# A nanobody against segregation and condensation protein B

This site on segregation and condensation protein B from Alkaliphilus metalliredigens mixes nonpolar side chains and exposed backbone with charges of both signs. A binder has to cover the greasy parts while compensating any polar group that it takes away from water. Every structure and effect on binding described here comes from computation, not experiment.

Target sequence: MDKNYIKAAIEAILFAWSDPISSSELSNILDIKVTETKEIMKEMIDEFNFHKRGIQIIQMNDHYQMSTRAEYHEILQKLFEPKQNKGLTQASLETLAIIAYRQPITKTEIESVRGVKCDKAISTLFEKNLIEDRGRLEKTGRPILFGTTLHFLKNFGLKSLEDLPKITEIDQANEEELIKDIYNQQLKGR

Starting nanobody: EVQLVESGGGLVQPGGSLTLSCAASGSIGDIVSMAWYRQAPGKKRELVAEILVNGRTYYMDSVKGRFTISRDNAKNSVYLQMNSLRAEDTAVYYCAARKVGELIDLYSHWGQGTLVTVSS

Predicted starting complex, target first:
Amino acid sequence: MDKNYIKAAIEAILFAWSDPISSSELSNILDIKVTETKEIMKEMIDEFNFHKRGIQIIQMNDHYQMSTRAEYHEILQKLFEPKQNKGLTQASLETLAIIAYRQPITKTEIESVRGVKCDKAISTLFEKNLIEDRGRLEKTGRPILFGTTLHFLKNFGLKSLEDLPKITEIDQANEEELIKDIYNQQLKGR
Amino acid sequence: EVQLVESGGGLVQPGGSLTLSCAASGSIGDIVSMAWYRQAPGKKRELVAEILVNGRTYYMDSVKGRFTISRDNAKNSVYLQMNSLRAEDTAVYYCAARKVGELIDLYSHWGQGTLVTVSS
């Protein structure tokens, strides 16, 4: 199958599909190997970035999505008029930071780190699709384990959890500041 | 306290296969992740594969398609099936475990390691 045809087909799929799509799903649709799909996606990402188009392909773990480039955020804001951009509250950001850096984690362990109840913060993070259920811990009560979603990666401009700022033993107390800094940079769009 | 015991290492020819086992014992109810690391002579220890308590897995790029991590909850054991072995897979392989509440990428529990040698 011609590589240019495959690239055009992927572009059409990503344009039409609103949710992130995995390399496995693309491979099945195109009837090609996953390794070939990943190689083609790497080429396409580089090509979109090199040509400085208004759109780009973003990667989140093994998923891909078409998106606008960040440098056009300000001009696109004029198109949509002021939507109330309701960022996360401080409590939700603190809770999200703990989950991001310690996942999979239970509510009890989150509360142990925060020192306060986090029911509302967890509910908010679920509503925003920033966290998800990661199964249950095998101990009395079988409490739910939480982790971050692919939507979290998109909202924070991360390709994977490995892109989170590293925490050393010296910096352990400031994980919420690291997440807050990343979140604020994404809100700026600059 | 969590105790991890690896087994299954040995000498194998290129293209061969090995299965590594890691038996976990002690206070294992809080474990949320188990992983295999390896360290070749003169190199830094590197993550090879990880399995989360919900069954989700991760692999380093050079072993994808050749290695498979799995877990047997009944035996409290984690396995690494290594196929199509190459000389560069020669290393001491370590089992590691992380408990709920610990920072991601900071594994606090380690086995003693098992040597895998791939040579003709």

Numbering is sequential along each chain and follows no antibody scheme. At the start, the binder's CDR3 runs along target Y101, R102 and Q103, CDR2 lies against target R134, and CDR1 reaches target P104 and K139. Each variant is made from the incumbent, the best design so far, and compared with it.

## CDR3 at target Y101 and CDR2 at target R134

Substituting L to F at position 103 leaves the modelled interaction about the same. Both side chains rest on target Y101 and R102, and the ring trades target Q172 for I167 and E175. The different reach brings no clear benefit, and leucine stays.

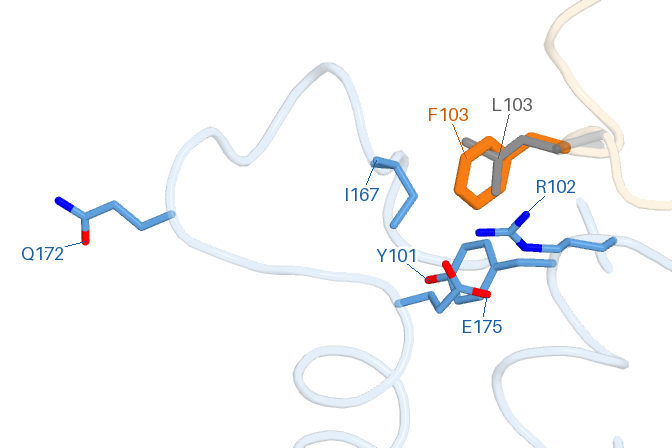
L to F at position 103, with the old side chain gray, the new one orange, and target Y101, R102, I167, Q172 and E175 blue. Each close-up shows one of several predicted models, with close polar atoms joined by dashes; the text goes by what most predictions agree on, which may be fewer bonds.

With N to D at position 54, in CDR2, the modelled interaction gets much stronger. Aspartate loses the asparagine's hydrogen bond to the backbone of target R134 but still lies against that residue, whose positive charge plausibly favors a carboxylate. Binder L52 also gains contact with target P104, and binder R98 a hydrogen bond to the target R102 backbone. This variant becomes the incumbent.

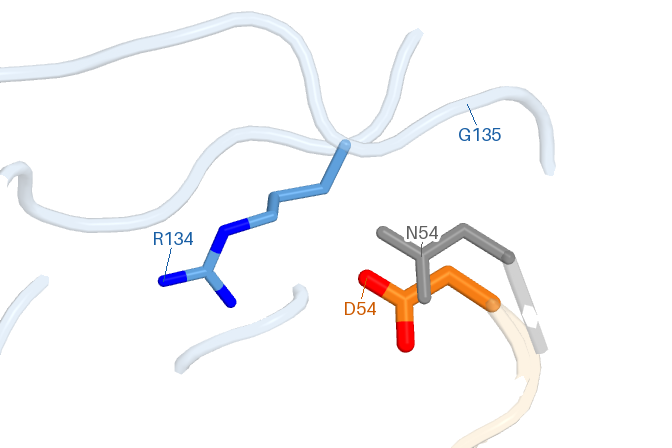
N to D at position 54, beside target R134 and G135.

D to Q at position 54 comes out behind in the prediction. The longer, neutral side chain only grazes target P104 and R134. Both amides trail aspartate, which supports a role for negative charge, and D54 is kept.

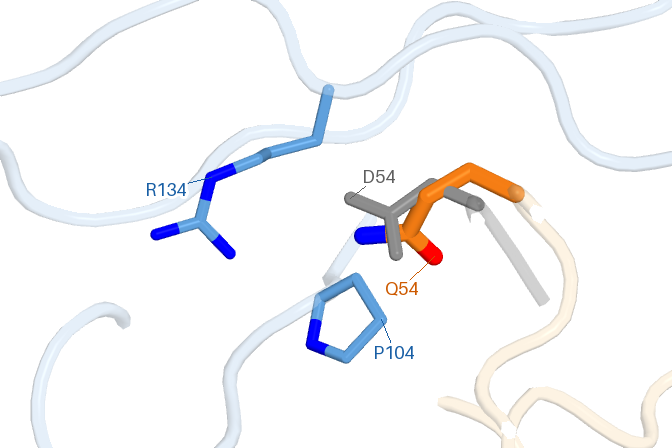
D to Q at position 54, with target P104 and R134.

A variant combining Y to K at position 58, R to S at position 98 and L to Y at position 103 comes out about level in the prediction. Binder K58 replaces a hydrogen bond to target E162 with a salt bridge, and Y103 adds hydrogen bonds to target R102 and E175. Binder S98, however, loses the arginine's bonds to the target backbone. Gains and losses may cancel, and the incumbent stands.

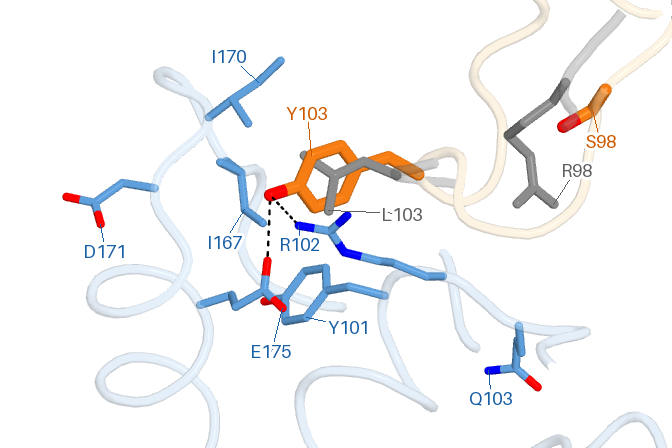
L to Y at position 103 and R to S at position 98, near target Y101, R102, Q103 and E175.

## Around target P104 and I105

V to K at position 32, in CDR1, makes the modelled interaction much weaker. Valine sits against target P104, whereas the lysine variant cannot be placed with confidence. A long, charged side chain probably suits this small nonpolar contact poorly, and valine remains.

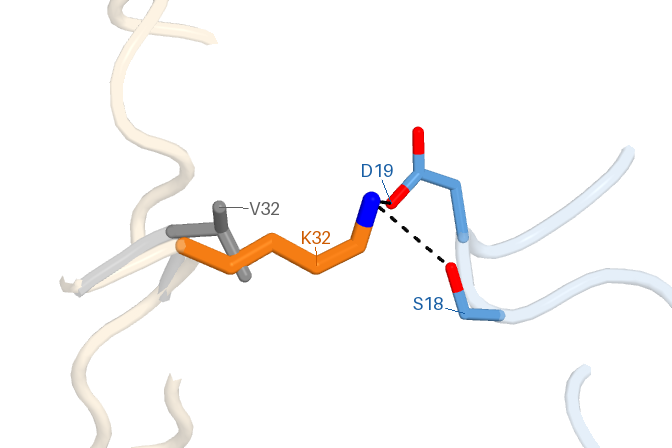
V to K at position 32, with the old binder laid onto the new pose near target S18 and D19.

Together, S to Y at position 33, V to P at position 100 and D to G at position 105 fall far behind in the prediction. Of the residues replaced, only V100 is well engaged, against target I105, E109 and L137. Proline may disturb that packing or the shape of CDR3, but the discarded variant has no reliable pose to confirm this.

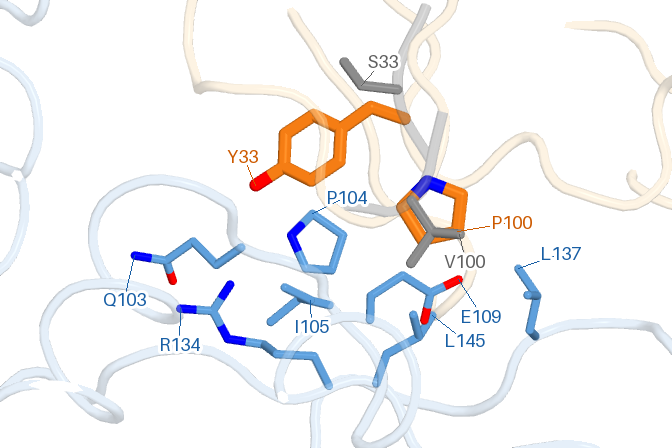
V to P at position 100 and S to Y at position 33, with target P104, I105, E109 and L137.

The modelled interaction gets much weaker with Y to N at position 58, R to Y at position 98 and L to Y at position 103.

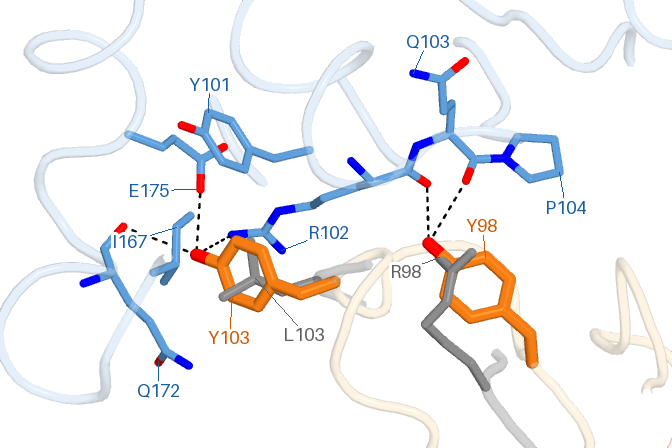
L to Y at position 103 and R to Y at position 98, near target Y101, R102, Q103 and P104.

## CDR3 beside target K166 and I167

D to Y at position 105 comes out ahead in the prediction. The incumbent's aspartate only brushes target K166, while tyrosine lies against target Y101, K166 and I167 and hydrogen bonds to the I167 backbone. A ring with a polar tip seems to suit this mixed surface. Y105 joins D54 in the incumbent.

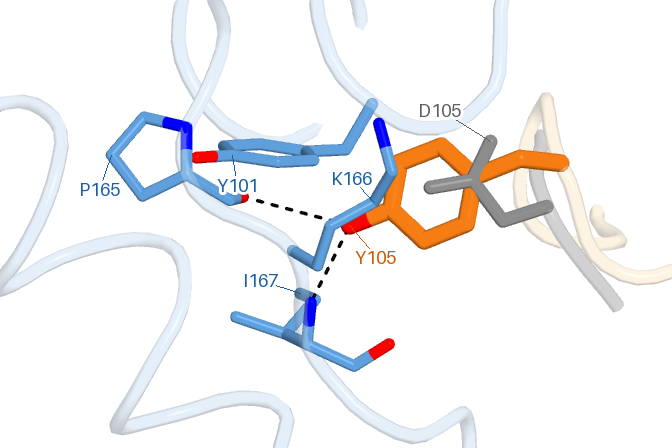
D to Y at position 105, with target Y101, P165, K166 and I167.

After Y to T at position 105, the modelled interaction is weaker. Threonine keeps a hydrogen bond to the target I167 backbone but loses the ring's packing, suggesting that the bond alone does not account for tyrosine's advantage. Y105 stays.

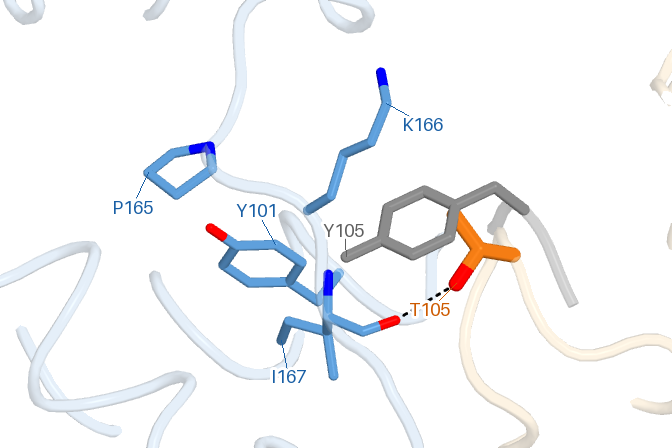
Y to T at position 105, beside target Y101, K166 and I167.

Combining V to W at position 53, G to W at position 101 and Y to V at position 105 puts the variant far behind in the prediction. No dependable pose emerges. In the incumbent, which is retained, G101 makes a backbone hydrogen bond to target R102 and may have no room for an indole. Bulk at 53 or loss of the tyrosine could also be responsible.

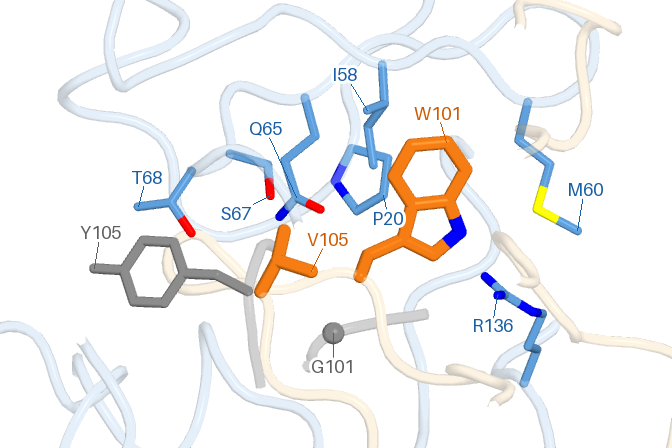
G to W at position 101 and Y to V at position 105, with the old binder laid onto the new pose near target I58, M60 and Q65.

With I to D at position 28, D to N at position 54 and Y to G at position 105, the modelled interaction becomes much weaker. Binder D28 only skims target K139, N54 loosens from target R134, and G105 makes no lasting contact. Binder R56 also loses its salt bridge to target E132. Removing both earlier gains is the likely cause, and nothing carries forward.

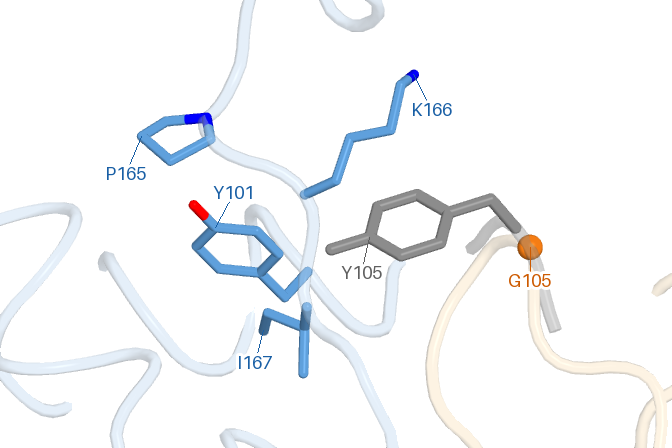
Y to G at position 105, with target Y101, K166 and I167.

K to L at position 99, Y to D at position 105 and L to E at position 106 come out far behind in the prediction. Position 99 has no steady target contact either way. The tyrosine's packing disappears, and binder E106 puts a negative charge beside target E169, where leucine lay against T168 and E169. Repulsion may compound the lost packing, and the variant is dropped.

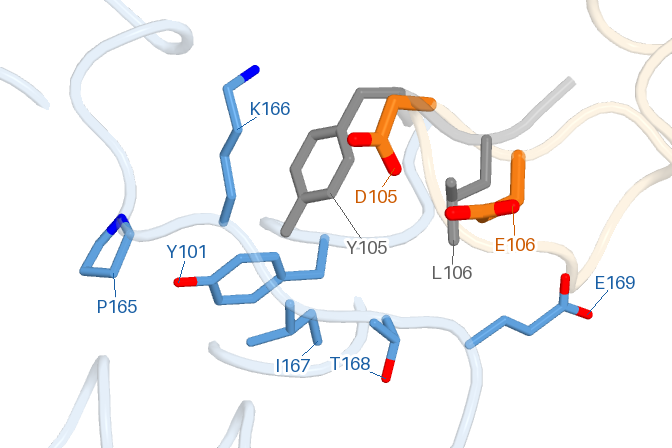
Y to D at position 105 and L to E at position 106, near target I167, T168 and E169.

When Y to N at position 58 accompanies Y to D at position 105 and L to E at position 106, the modelled interaction gets weaker. Binder N58 loses hold of target E162, and E106 has no steady partner. Binder D105 forms a salt bridge with target K166, apparently too little to offset the losses, so the incumbent holds.

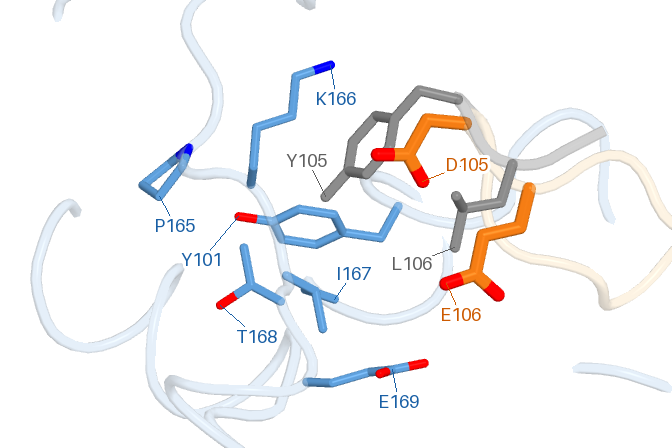
Y to D at position 105 and L to E at position 106, with target Y101, K166 and E169.

## CDR3 toward target L161, and the charged flanks

L to I at position 52, I to R at position 104 and Y to D at position 105 come out slightly ahead in the prediction. Binder I52 settles against target P104, which leucine only grazed. Binder R104 keeps the backbone hydrogen bond with target Y101 and extends its packing to target L161, while D105 makes only glancing contacts. The substitutions at 52 and 104 presumably offset the lost ring, though their shares cannot be separated. This variant becomes the incumbent.

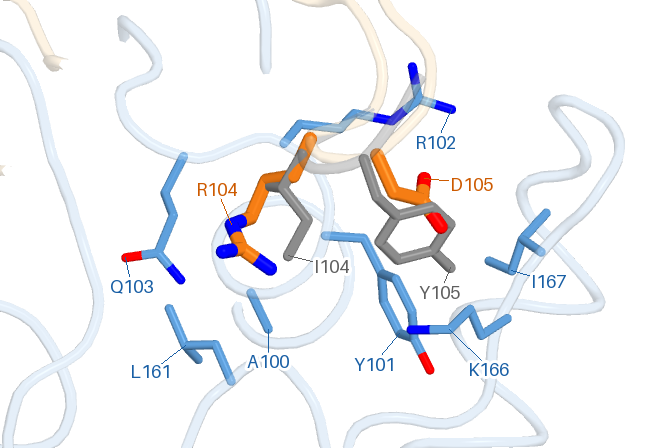
I to R at position 104 and Y to D at position 105, with target Y101, R102, L161 and K166.

D to M at position 30, V to F at position 53 and R to E at position 56 make the modelled interaction much weaker. The incumbent's D30 and R56 form salt bridges with target K139 and E132, respectively. Both pairings are removed, and a glutamate at 56 could repel target E132. The pose is too uncertain to settle the cause, and the variant is set aside.

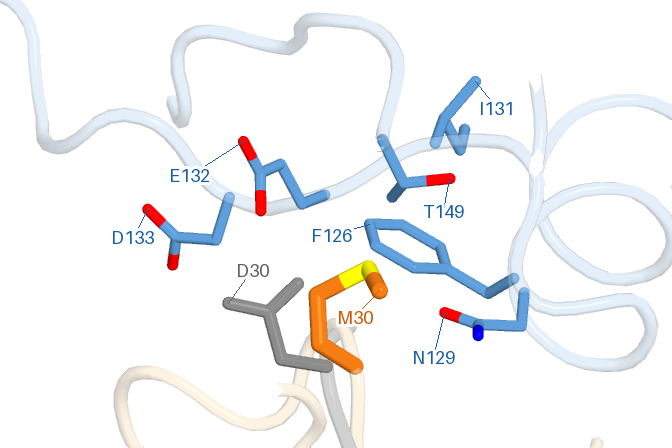
D to M at position 30, with the old binder laid onto the new pose near target F126, N129 and E132.

For Y to K at position 58, R to G at position 98 and L to Y at position 103, the prediction is essentially unchanged. Binder K58 pairs with target E162, and Y103 hydrogen bonds to target R102 and E175, but G98 gives up the bond to the target Q103 backbone. This again looks like an even trade, and it is not adopted.

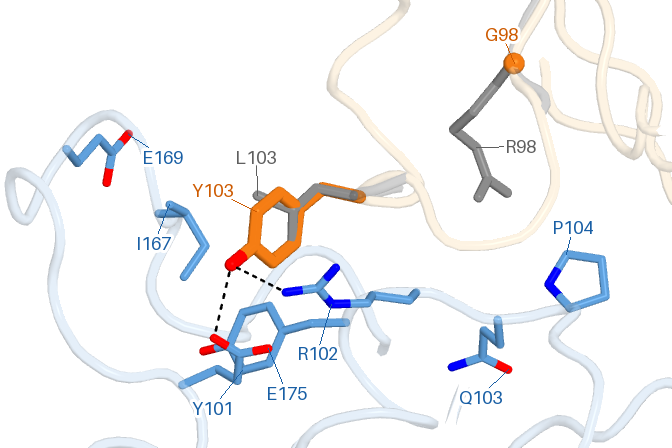
L to Y at position 103 and R to G at position 98, near target R102, Q103 and E175.

D to Q at position 30 comes out about even in the prediction. The salt bridge with target K139 gives way to light contact with target L137 and K139, so that ion pair may contribute little, perhaps because water competes for it. D30 stays.

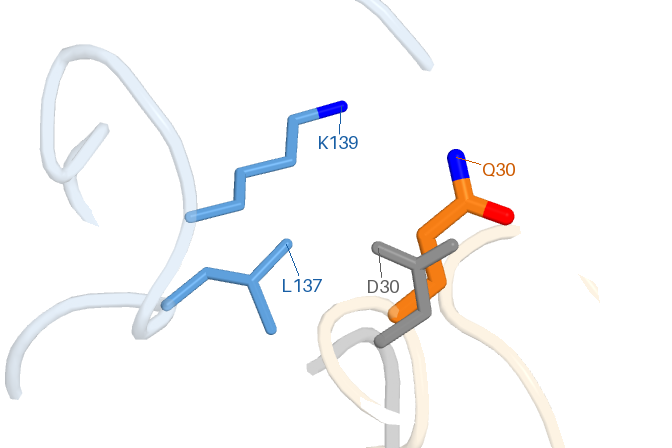
D to Q at position 30, beside target L137 and K139.

## The whole interface

The best design carries L to I at position 52, N to D at position 54 and I to R at position 104. It comes out far ahead of the start in the prediction, with a confidently modelled interface in which binder D54 forms a salt bridge with target R134.

Final nanobody: EVQLVESGGGLVQPGGSLTLSCAASGSIGDIVSMAWYRQAPGKKRELVAEIIVDGRTYYMDSVKGRFTISRDNAKNSVYLQMNSLRAEDTAVYYCAARKVGELRDLYSHWGQGTLVTVSS

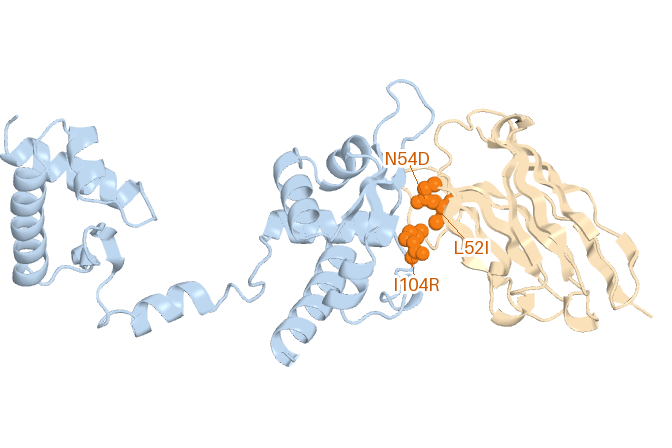
The final complex, with the target pale blue, the binder pale orange and side chains that differ from the start as orange spheres.

The predictions most clearly favor a short, acidic side chain at binder position 54, facing target R134. Compact nonpolar residues at 32 and 52 cover target P104, and binder V100 covers target I105 and L137. CDR3 holds target R102 and Y101 through backbone hydrogen bonds from binder G101 and R104, while binder R56 pairs with target E132. The evidence for binder positions 52, 56, 100, 101 and 104 comes only from contacts and combined substitutions.

At binder position 105, tyrosine is favored over aspartate or threonine when changed alone, although the best design lacks it and it is untested alongside R104. Position 103 accepts leucine or an aromatic ring, and position 30 tolerates glutamine. The predictions argue against lysine at 32 and neutral amides at 54. Less specifically, they disfavor combinations that put large rings at 53, 98 or 101, proline at 100, or glutamate at 56 or 106, near the target's own acidic residues.